# Mutating a minibinder against an FMN-binding negative transcriptional regulator

The target is an FMN-binding negative transcriptional regulator from Sphingomonadaceae.

Target sequence: MPKQFQETREDVLLRAIADIKLAALVVSNENIEAAHVPMVATQNANGDLVLQSHVARPNPIWRMAGEGCQALAIFQGPQAYIHPGWFPAKREHGKAVPTWNYIAVHVHGRLSSTDDPDWLRRHLDHLTEQNEVGRPAPWAVSDAPPSFIETLLGAIVGLELLPERIEGAWKMLQHHPDANRLGVIDGLSHSNSSQDRIVAEVMSGLERSRQR

Starting binder sequence: MDEFTRYAVRKIAERYGLTFEEMVETYEEMASRIRSYNRKKGRTKEQAEASIREFLTLFVTDPDFAN

Predicted structure:
């Protein structure tokens, strides 16, 4: 990935992980398998950053992890196709081609699994809290019948990713002239696609940061 | 293994691309853990088996129940 798209600031990367929440978790040994899982960033007993999730016990991905294997968690943020007609260059000399704007975070690390019921209960509490914050009537694990939760704890397996490398891609036309970025923001803002409008808001926020 | 449990194991195995034998092993792991949690809470053997059957029923009848 070109250096101008790389995001390396850890606080920005961790915030994006917390905002995106759902990862494509990829595990490779003799086979390649993936699962889409919500993840929560926290610290383990040693104070190390870890990403935590869980799967149903029949899901084979935790068996591939075993005592530990290499894994990749992909947090796919906002993305949009960029129409060349939004660039002033298209009108002036026709030298504009389509591209894609996007945010993504890749977490490379060692994935392990756990059956520890105390770990699982704490994990479910943390994950639930992350996804319920700000809601007017937040749901908590304690709202469900205890026997039902205990049944679920018996049927799931915990996953813990210990990061070794975190890579960020922020591809938002940062290297383009102001006119191009503003033209694209305008084009995306008027799209029928809600995802396009989300990218316009991301780009608008980056413009405000540039003016400081 | 009773007839309902065998049926449930086959359906779940099919859903996850497991062999019947792999899913029997997985079922036994889940059942063992559910029984352990019920015992630790002072629940009866009958209550634990009811929880296992309820879970299998939900797992089989709702393909979105667990990931």
């Amino acid at each position: 990935m070109p250096k101008q798209f790389q995001e390396t600031r850890e606080d920005v990367l961790l915030r994006a992980i917390a905002d995106i929440k759902l990862a494509a978790l990829v595990v490779s040994n003799e086979n390649i398998e993936a699962a889409h899982v919500p993840m929560v960033a926290t610290q383990n007993a040693n104070g190390d950053l870890v990403l935590q999730s869980h799967v149903a016990r029949p899901n084979p991905i935790w068996r591939m992890a075993g005592e530990g294997c290499q894994a990749l968690a992909i947090f796919q943020g906002p993305q949009a196709y960029i129409h060349p007609g939004w660039f002033p260059a298209k009108r002036e000399h026709g030298k504009a081609v389509p591209t894609w704007n996007y945010i993504a975070v890749h977490v490379h690390g060692r994935l392990s699994s756990t059956d520890d019921p105390d770990w699982l209960r704490r994990h479910l509490d943390h994950l639930t809290e992350q996804n319920e914050v700000g809601r007017p009537a937040p749901w908590a694990v304690s709202d469900a019948p205890p026997s039902f939760i205990e049944t679920l704890l018996g049927a799931i397996v915990g996953l813990e990713l210990l990061p070794e490398r975190i890579e960020g891609a922020w591809k938002m036309l940062q290297h383009h002239p102001d006119a191009n970025r503003l033209g694209v923001i305008d084009g995306l803002s008027h799209s029928n696609s809600s995802q396009d409008r989300i990218v316009a808001e991301v780009m608008s926020g980056l413009e405000r940061s540039r003016q400081r | 293994m009773d007839e309902f449990t065998r049926y449930a194991v086959r359906k779940i195995a099919e859903r996850y691309g497991l062999t019947f034998e792999e899913m029997v092993e997985t079922y036994e792991e889940m059942a063992s853990r559910i029984r352990s949690y019920n015992r630790k809470k002072g629940r009866t053997k009958e209550q634990a088996e009811a929880s296992i059957r309820e879970f299998l029923t939900l797992f089989v009848t709702d393909p979105d129940f667990a990931n």

All structures and effects on binding are a prediction model's presumably sensible estimates, and none is measured.

## Variant 1: p.Arg33Val, p.Ala66Pro, p.Asn67Gln

These three mutations rank lower than the starting binder, which remains the parent sequence. In helix 2, Val33 still touches target Gly154 but cannot make arginine's hydrogen bond to the target Asp115 backbone. In the binder's tail, Pro66 adds a contact with target Ile156, while Gln67 loses the hydrogen bonds to the backbone of target His36 and Ala56. Either region could account for the loss.

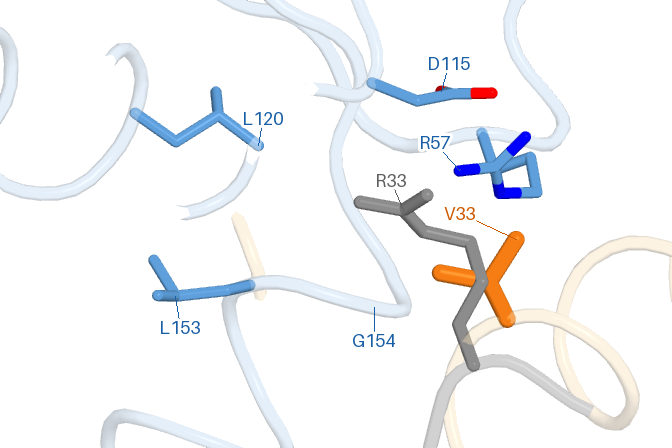
p.Arg33Val near target Arg57, Asp115 and Gly154, with the old side chain gray, the new one orange and target residues blue. These views use one predicted model apiece and draw its polar contacts as dashes; a bond that most other predictions lack is treated as absent in the text.

## Variant 2: p.Met30Glu, p.Ile34His, p.Tyr37Trp

Changing these three helix 2 residues gives a large predicted loss. In the parent sequence, Met30 lies against target Arg57 and Ala155, Ile34 against target Thr151, and Tyr37 across target Pro117, Glu150, Leu153 and Gly154. The variant cannot be placed reliably, so it is only an inference that added polarity or bulk spoils this packing.

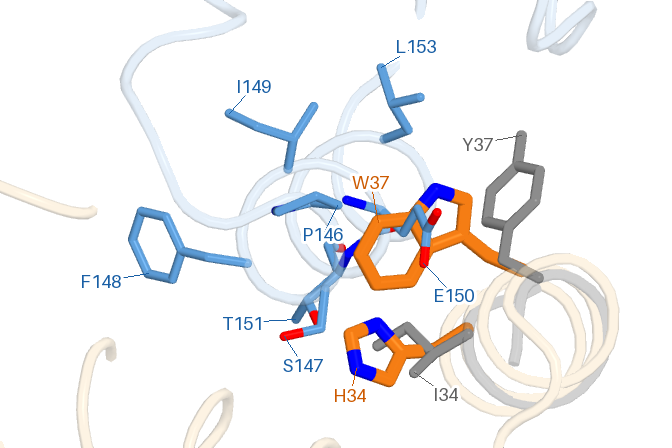
p.Tyr37Trp and p.Ile34His, overlaid on the parent sequence's pose, near target Glu150, Thr151 and Leu153.

## Variant 3: p.Glu29Tyr

Tyrosine at position 29 of helix 2 is predicted to bind worse. Glu29 forms salt bridges with target Arg57 and Arg63, whereas the neutral ring only rests against the former. Binder Arg33 also loses its hold on target Asp115. A negative charge appears to suit this pair of target arginines.

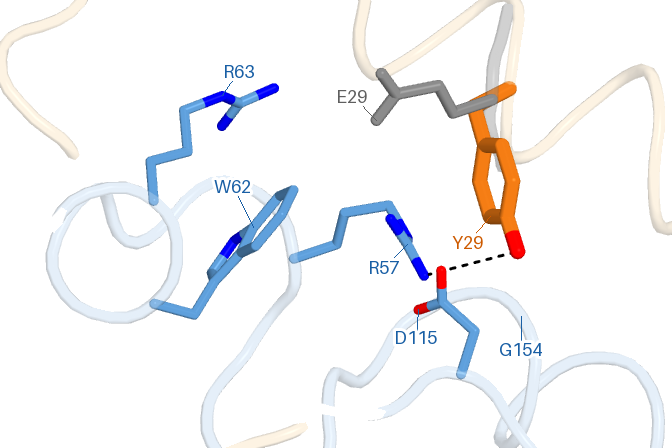
p.Glu29Tyr beside target Arg57, Trp62 and Arg63.

## Variant 4: p.Arg33Gly

Glycine at position 33 ranks far lower, and its binding geometry is uncertain. Although Arg33 sits close to the like charge of target Arg57, it contacts target Gly154 and hydrogen-bonds to the target Asp115 backbone. Glycine has no side chain to do this and may also loosen helix 2.

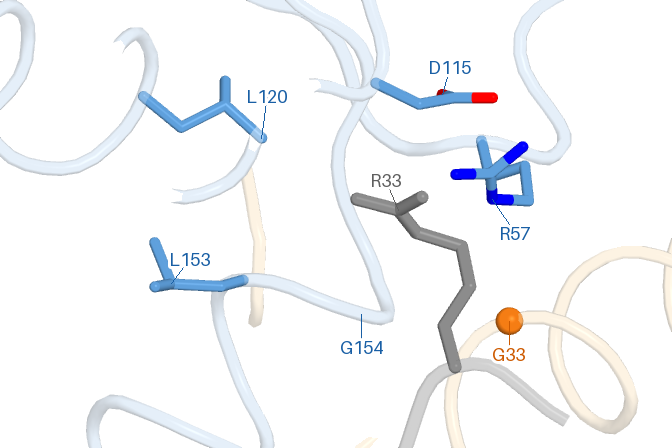
p.Arg33Gly among target Arg57, Asp115 and Gly154.

## Variant 5: p.Leu18Tyr, p.Ile34Val, p.Leu58Ala

This combination is predicted to destabilize the complex greatly. The original Leu18 (loop), Ile34 (helix 2) and Leu58 (helix 3) meet target Pro58, Thr151 and Phe148, respectively. Enlarging the first and trimming the others may ruin the nonpolar fit, but there is no dependable model of the new contacts.

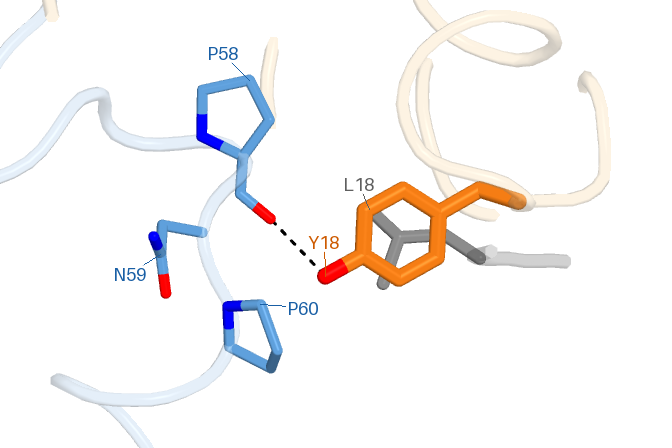
p.Leu18Tyr next to target Pro58, Asn59 and Pro60.

## Variant 6: p.Asn38His

Histidine at position 38 gives a large predicted gain and enters the parent sequence. Asn38, in helix 2, has no consistent contact with the target. His38 reaches target Ser147 and hydrogen-bonds to target Thr151, while binder Arg33 gains a salt bridge with target Asp115. The larger polar side chain plausibly extends the interface from a previously unused position.

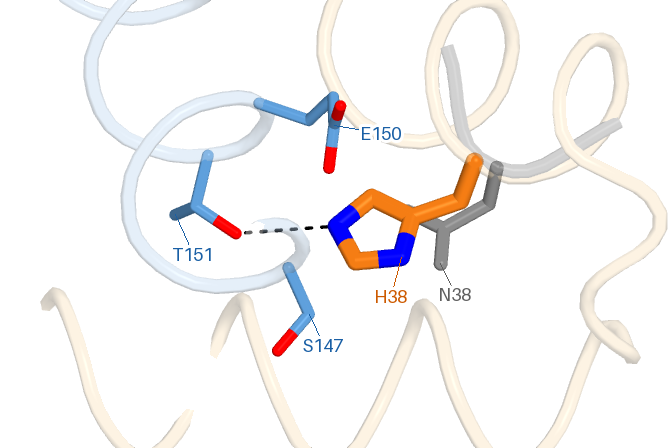
p.Asn38His with target Ser147, Glu150 and Thr151.

## Variant 7: p.Met23Gln, p.Thr26Val, p.Arg33Ile

These helix 2 mutations are far inferior by the score to the new parent sequence. Gln23 and Val26 still touch target Pro58, but valine lacks the hydroxyl to bond with target Arg63. Ile33 keeps only target Gly154, giving up the hydrogen bond and salt bridge to target Asp115. A new bond from binder Tyr37 to that residue's backbone apparently cannot compensate.

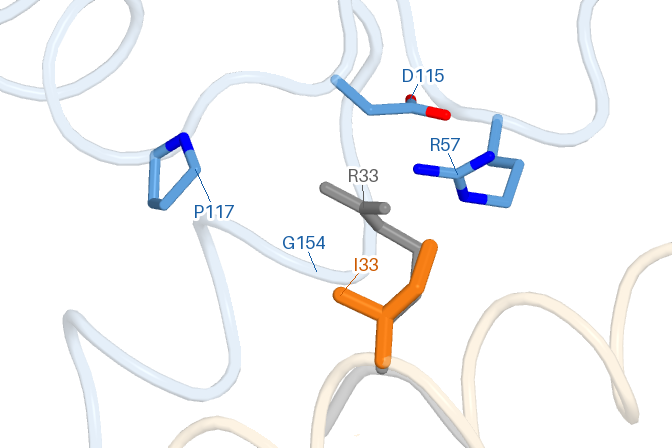
p.Arg33Ile near target Arg57, Asp115 and Gly154.

## Variant 8: p.Tyr37Leu, p.Lys41Ser, p.Phe55Leu

With these three smaller side chains the binder is predicted to bind better, and it becomes the parent sequence. In helix 2, Leu37 keeps target Pro117 and Leu153 and trades target Gly154 for Glu150, to which binder Ser41 now hydrogen-bonds. In helix 3, Leu55 covers target Thr151 and Ala155 as phenylalanine does.

The neighbours adjust too. His38 shifts from target Ser147 and Thr151 to target Glu150, and binder Ser51 takes over hydrogen bonding to target Thr151. Arg33 loses its salt bridge but gains a bond to the target Leu153 backbone. Reduced bulk may let the helices settle more favorably, though no single mutation can be credited.

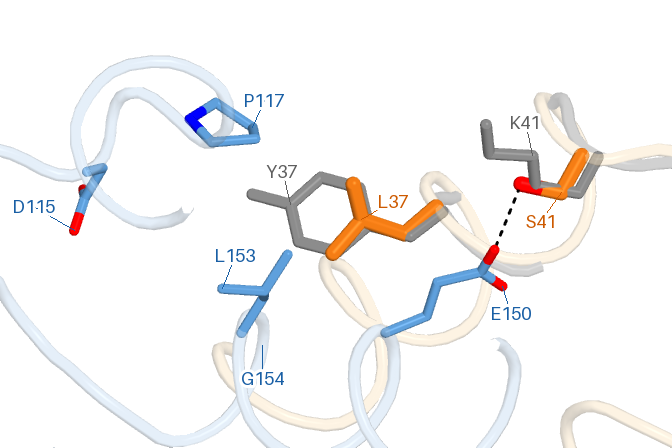
p.Tyr37Leu and p.Lys41Ser beside target Pro117, Glu150 and Leu153.

## Variant 9: p.Ile34Gln, p.Ser41Lys, p.Glu54Arg

Together these mutations rank far lower. Ile34 sits against target Thr151 and Gly154, and Glu54 of helix 3 against target Phe148, while their replacements only graze the surface. Lys41 forms a salt bridge with target Glu150, but binder Glu29 loses one with target Arg57. The lost contacts seem to outweigh the new ones.

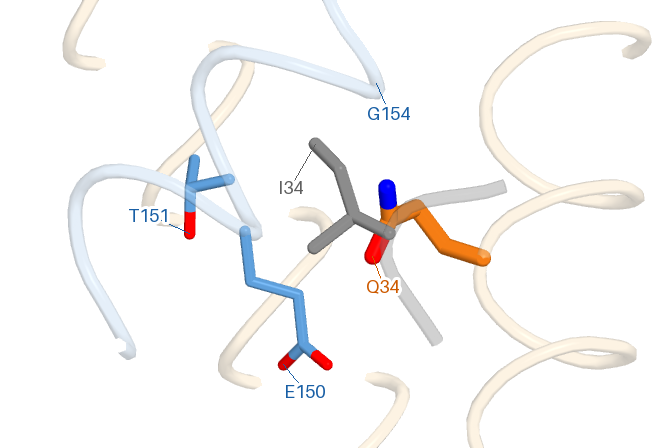
p.Ile34Gln with target Glu150, Thr151 and Gly154.

## Variant 10: p.Tyr16Gln, p.Arg43Asn, p.Ala66Tyr

A large predicted loss follows from this set. In helix 1, Gln16 retains target Pro58 but not target Asn59. In the loop after helix 2, the short, neutral Asn43 cannot reproduce arginine's salt bridge with target Glu150. Tyr66, like alanine, hardly meets the target, so the other two mutations are likelier causes.

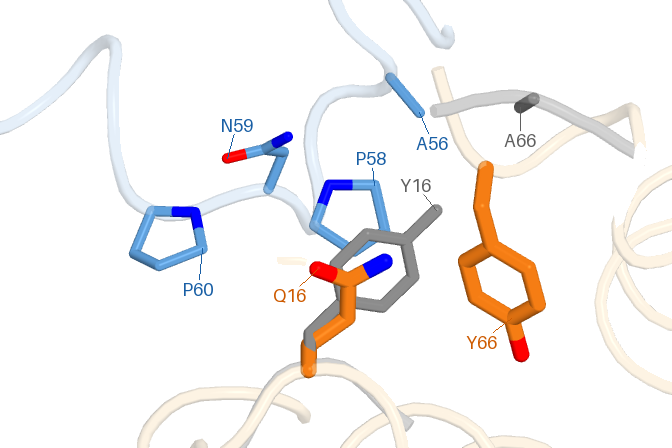
p.Tyr16Gln and p.Ala66Tyr around target Ala56, Pro58 and Asn59.

## Variant 11: p.Glu29Tyr, p.Met30Phe, p.Leu58Glu

This trio is predicted to destabilize the complex severely. Tyr29 exchanges its salt bridges for a hydrogen bond to target Asp115. Phe30 keeps target Arg57 but loses methionine's contacts with target Pro58 and Ala155. Binder Glu58 leaves target Phe148, consistent with a carboxylate being a poor partner for a nonpolar ring.

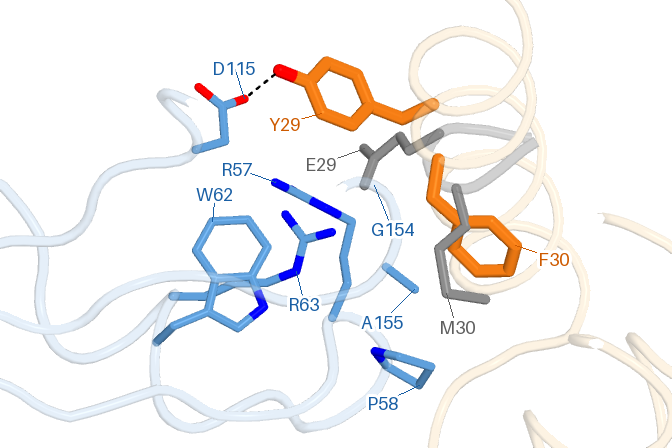
p.Met30Phe and p.Glu29Tyr near target Arg57, Pro58, Arg63 and Asp115.

## Variant 12: p.Tyr16Met

Methionine at position 16 is inferior by the score. It touches target Pro58 and Asn59 just as tyrosine does, although binder Glu54 loses target Phe148. The local contacts do not explain the result; an aromatic ring may simply fit against proline better than a flexible chain.

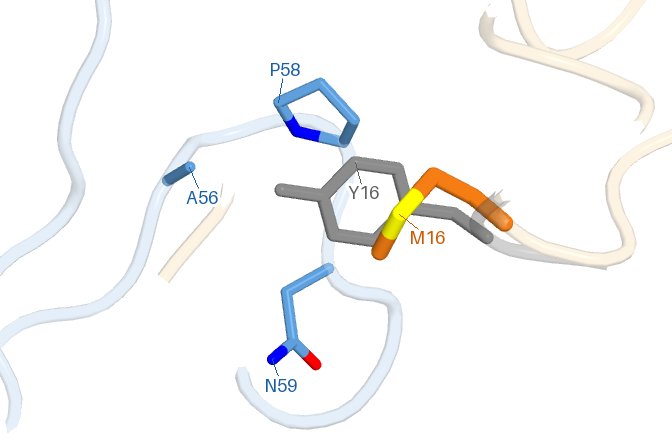
p.Tyr16Met beside target Ala56, Pro58 and Asn59.

## Variant 13: p.Arg43Phe, p.Leu55Val, p.Phe65His

The binder carrying these mutations is predicted to bind worse. Phe43 lies against target Pro146 and Ser147 but forfeits the salt bridge with target Glu150. The shorter Val55 no longer reaches target Ala155. In the tail, the more polar His65 leaves target Leu152, and Asn67 loses its backbone bond with target Ala56. Any of these could contribute.

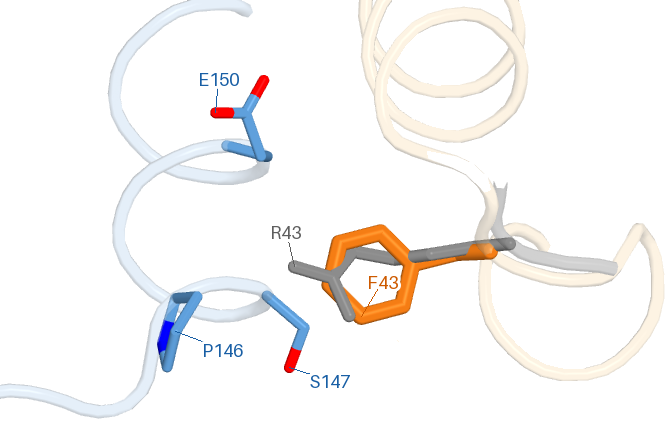
p.Arg43Phe with target Pro146, Ser147 and Glu150.

## Variant 14: p.Glu54Asp, p.Leu58Phe, p.Phe59Met

These helix 3 mutations amount to a predicted loss. Asp54 loses target Phe148, and Phe58, despite its size, only brushes that ring. Met59 keeps target Pro58 but drops target Ala56. Charge and hydrophobic character are preserved, which suggests that side-chain length and shape matter here.

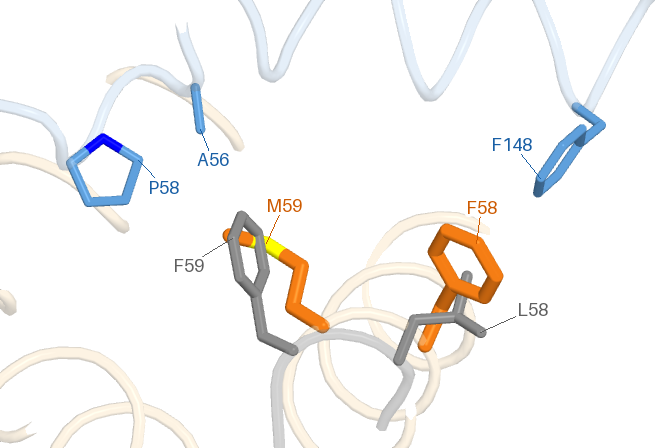
p.Phe59Met and p.Leu58Phe near target Ala56, Pro58 and Phe148.

## Variant 15: p.Met30Gln

Glutamine at position 30 ranks lower. Met30 spans target Arg57, Pro58 and Ala155, linking a target loop to a target helix, while Gln30 keeps only the alanine. Binder Glu29, Arg33 and His38 also lose some packing. The two side chains are similar in length, so the amide's polarity is a likely cause.

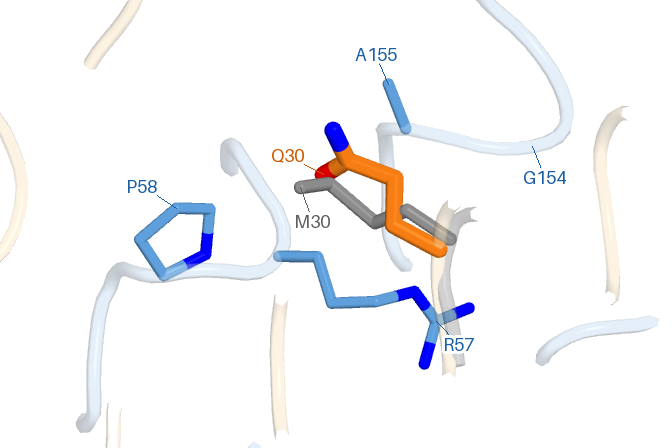
p.Met30Gln among target Arg57, Pro58 and Ala155.

## Variant 16: p.Met23Arg, p.Arg33Gln, p.Ala66Lys

This variant is predicted to bind far worse and yields no trustworthy arrangement of the complex. In the parent sequence, Met23 touches target Pro58, Arg33 bonds to the backbone of target Asp115 and Leu153, and Ala66 makes little contact. Glutamine may be too short for those bonds, and the new positive charges may be unwelcome near the target's arginines.

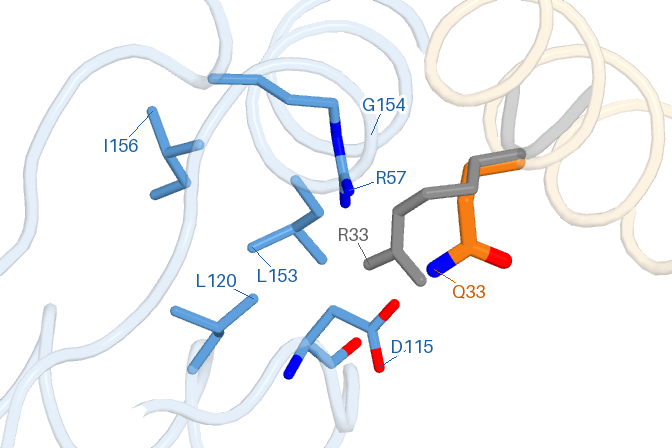
p.Arg33Gln near target Asp115, Leu153 and Gly154.

## Variant 17: p.Glu29Ser, p.Met30Leu, p.Arg33Val

By the score, this cluster of helix 2 mutations is greatly inferior. Ser29 offers a hydrogen bond to target Arg57 in place of the salt bridges. Branched Leu30 only skims target Arg57 and Gly154, and Val33 loses the bonds to the target backbone. This stretch seems to need the reach and charges of the original side chains.

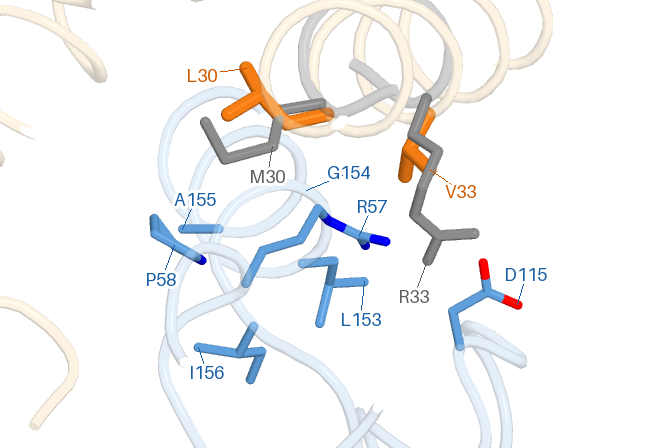
p.Arg33Val and p.Met30Leu with target Arg57, Pro58, Asp115 and Gly154.

## Variant 18: p.Ile12Leu, p.Leu55Phe, p.Ala66Lys

These mutations are predicted to destabilize the complex. Leu12 in helix 1 loses target Pro58, and Lys66 finds no lasting partner. Phe55 adds target Leu152, yet the hydrogen bonds from binder Arg33 to target Leu153 and from binder Ser51 to target Thr151 vanish. Both first appear alongside Leu55, hinting that the smaller residue permits them, though no variant isolates this.

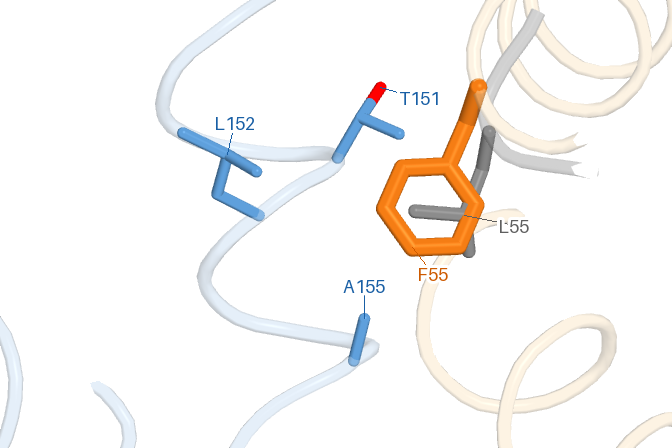
p.Leu55Phe beside target Thr151, Leu152 and Ala155.

## Final design: p.Tyr37Leu, p.Asn38His, p.Lys41Ser, p.Phe55Leu

Variant 8, which inherits p.Asn38His from variant 6, is the best overall. It ranks far higher than the starting binder, and its interface is predicted with confidence.

Final binder sequence: MDEFTRYAVRKIAERYGLTFEEMVETYEEMASRIRSLHRKSGRTKEQAEASIRELLTLFVTDPDFAN

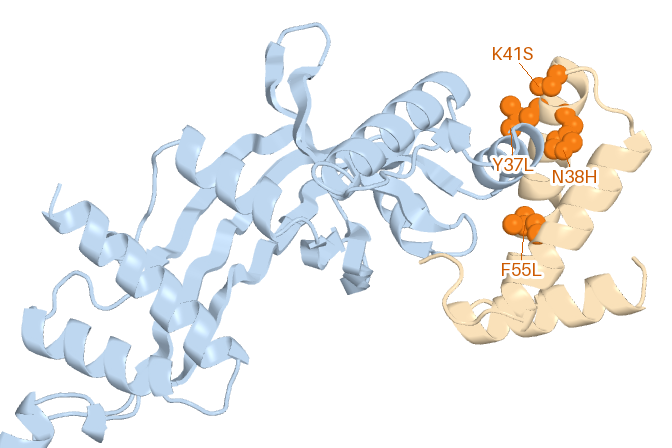
The whole final complex, with the target pale blue, the binder pale orange and the side chains that differ from the start as orange spheres.

## What this target wants from a binder

The predictions favor a largely nonpolar cradle around target Pro58, built from binder Ile12, Tyr16, Leu18, Met23, Met30 and Phe59. Single mutations support tyrosine over methionine at 16 and methionine over glutamine at 30. Nearby, they favor acidic Glu29 facing target Arg57 and Arg63, and the long Arg33 reaching the backbone of target Asp115 and Leu153. Binder Thr26 and Asn67 add modelled hydrogen bonds.

Along the target surface from Ser147 to Ala155, the clearest predicted gain comes from binder His38. With less certainty, since these positions change only in groups, the predictions favor leucines at binder 37 and 55, and nonpolar Ile34, Leu58 and Phe65. They also favor binder Ser41 and Arg43 as partners for target Glu150.

The predictions argue against replacing binder Arg33, removing the charge at 29, or putting polar side chains at 30, 34 or 58. Extra bulk is no dependable route to a predicted gain, even when it adds a contact.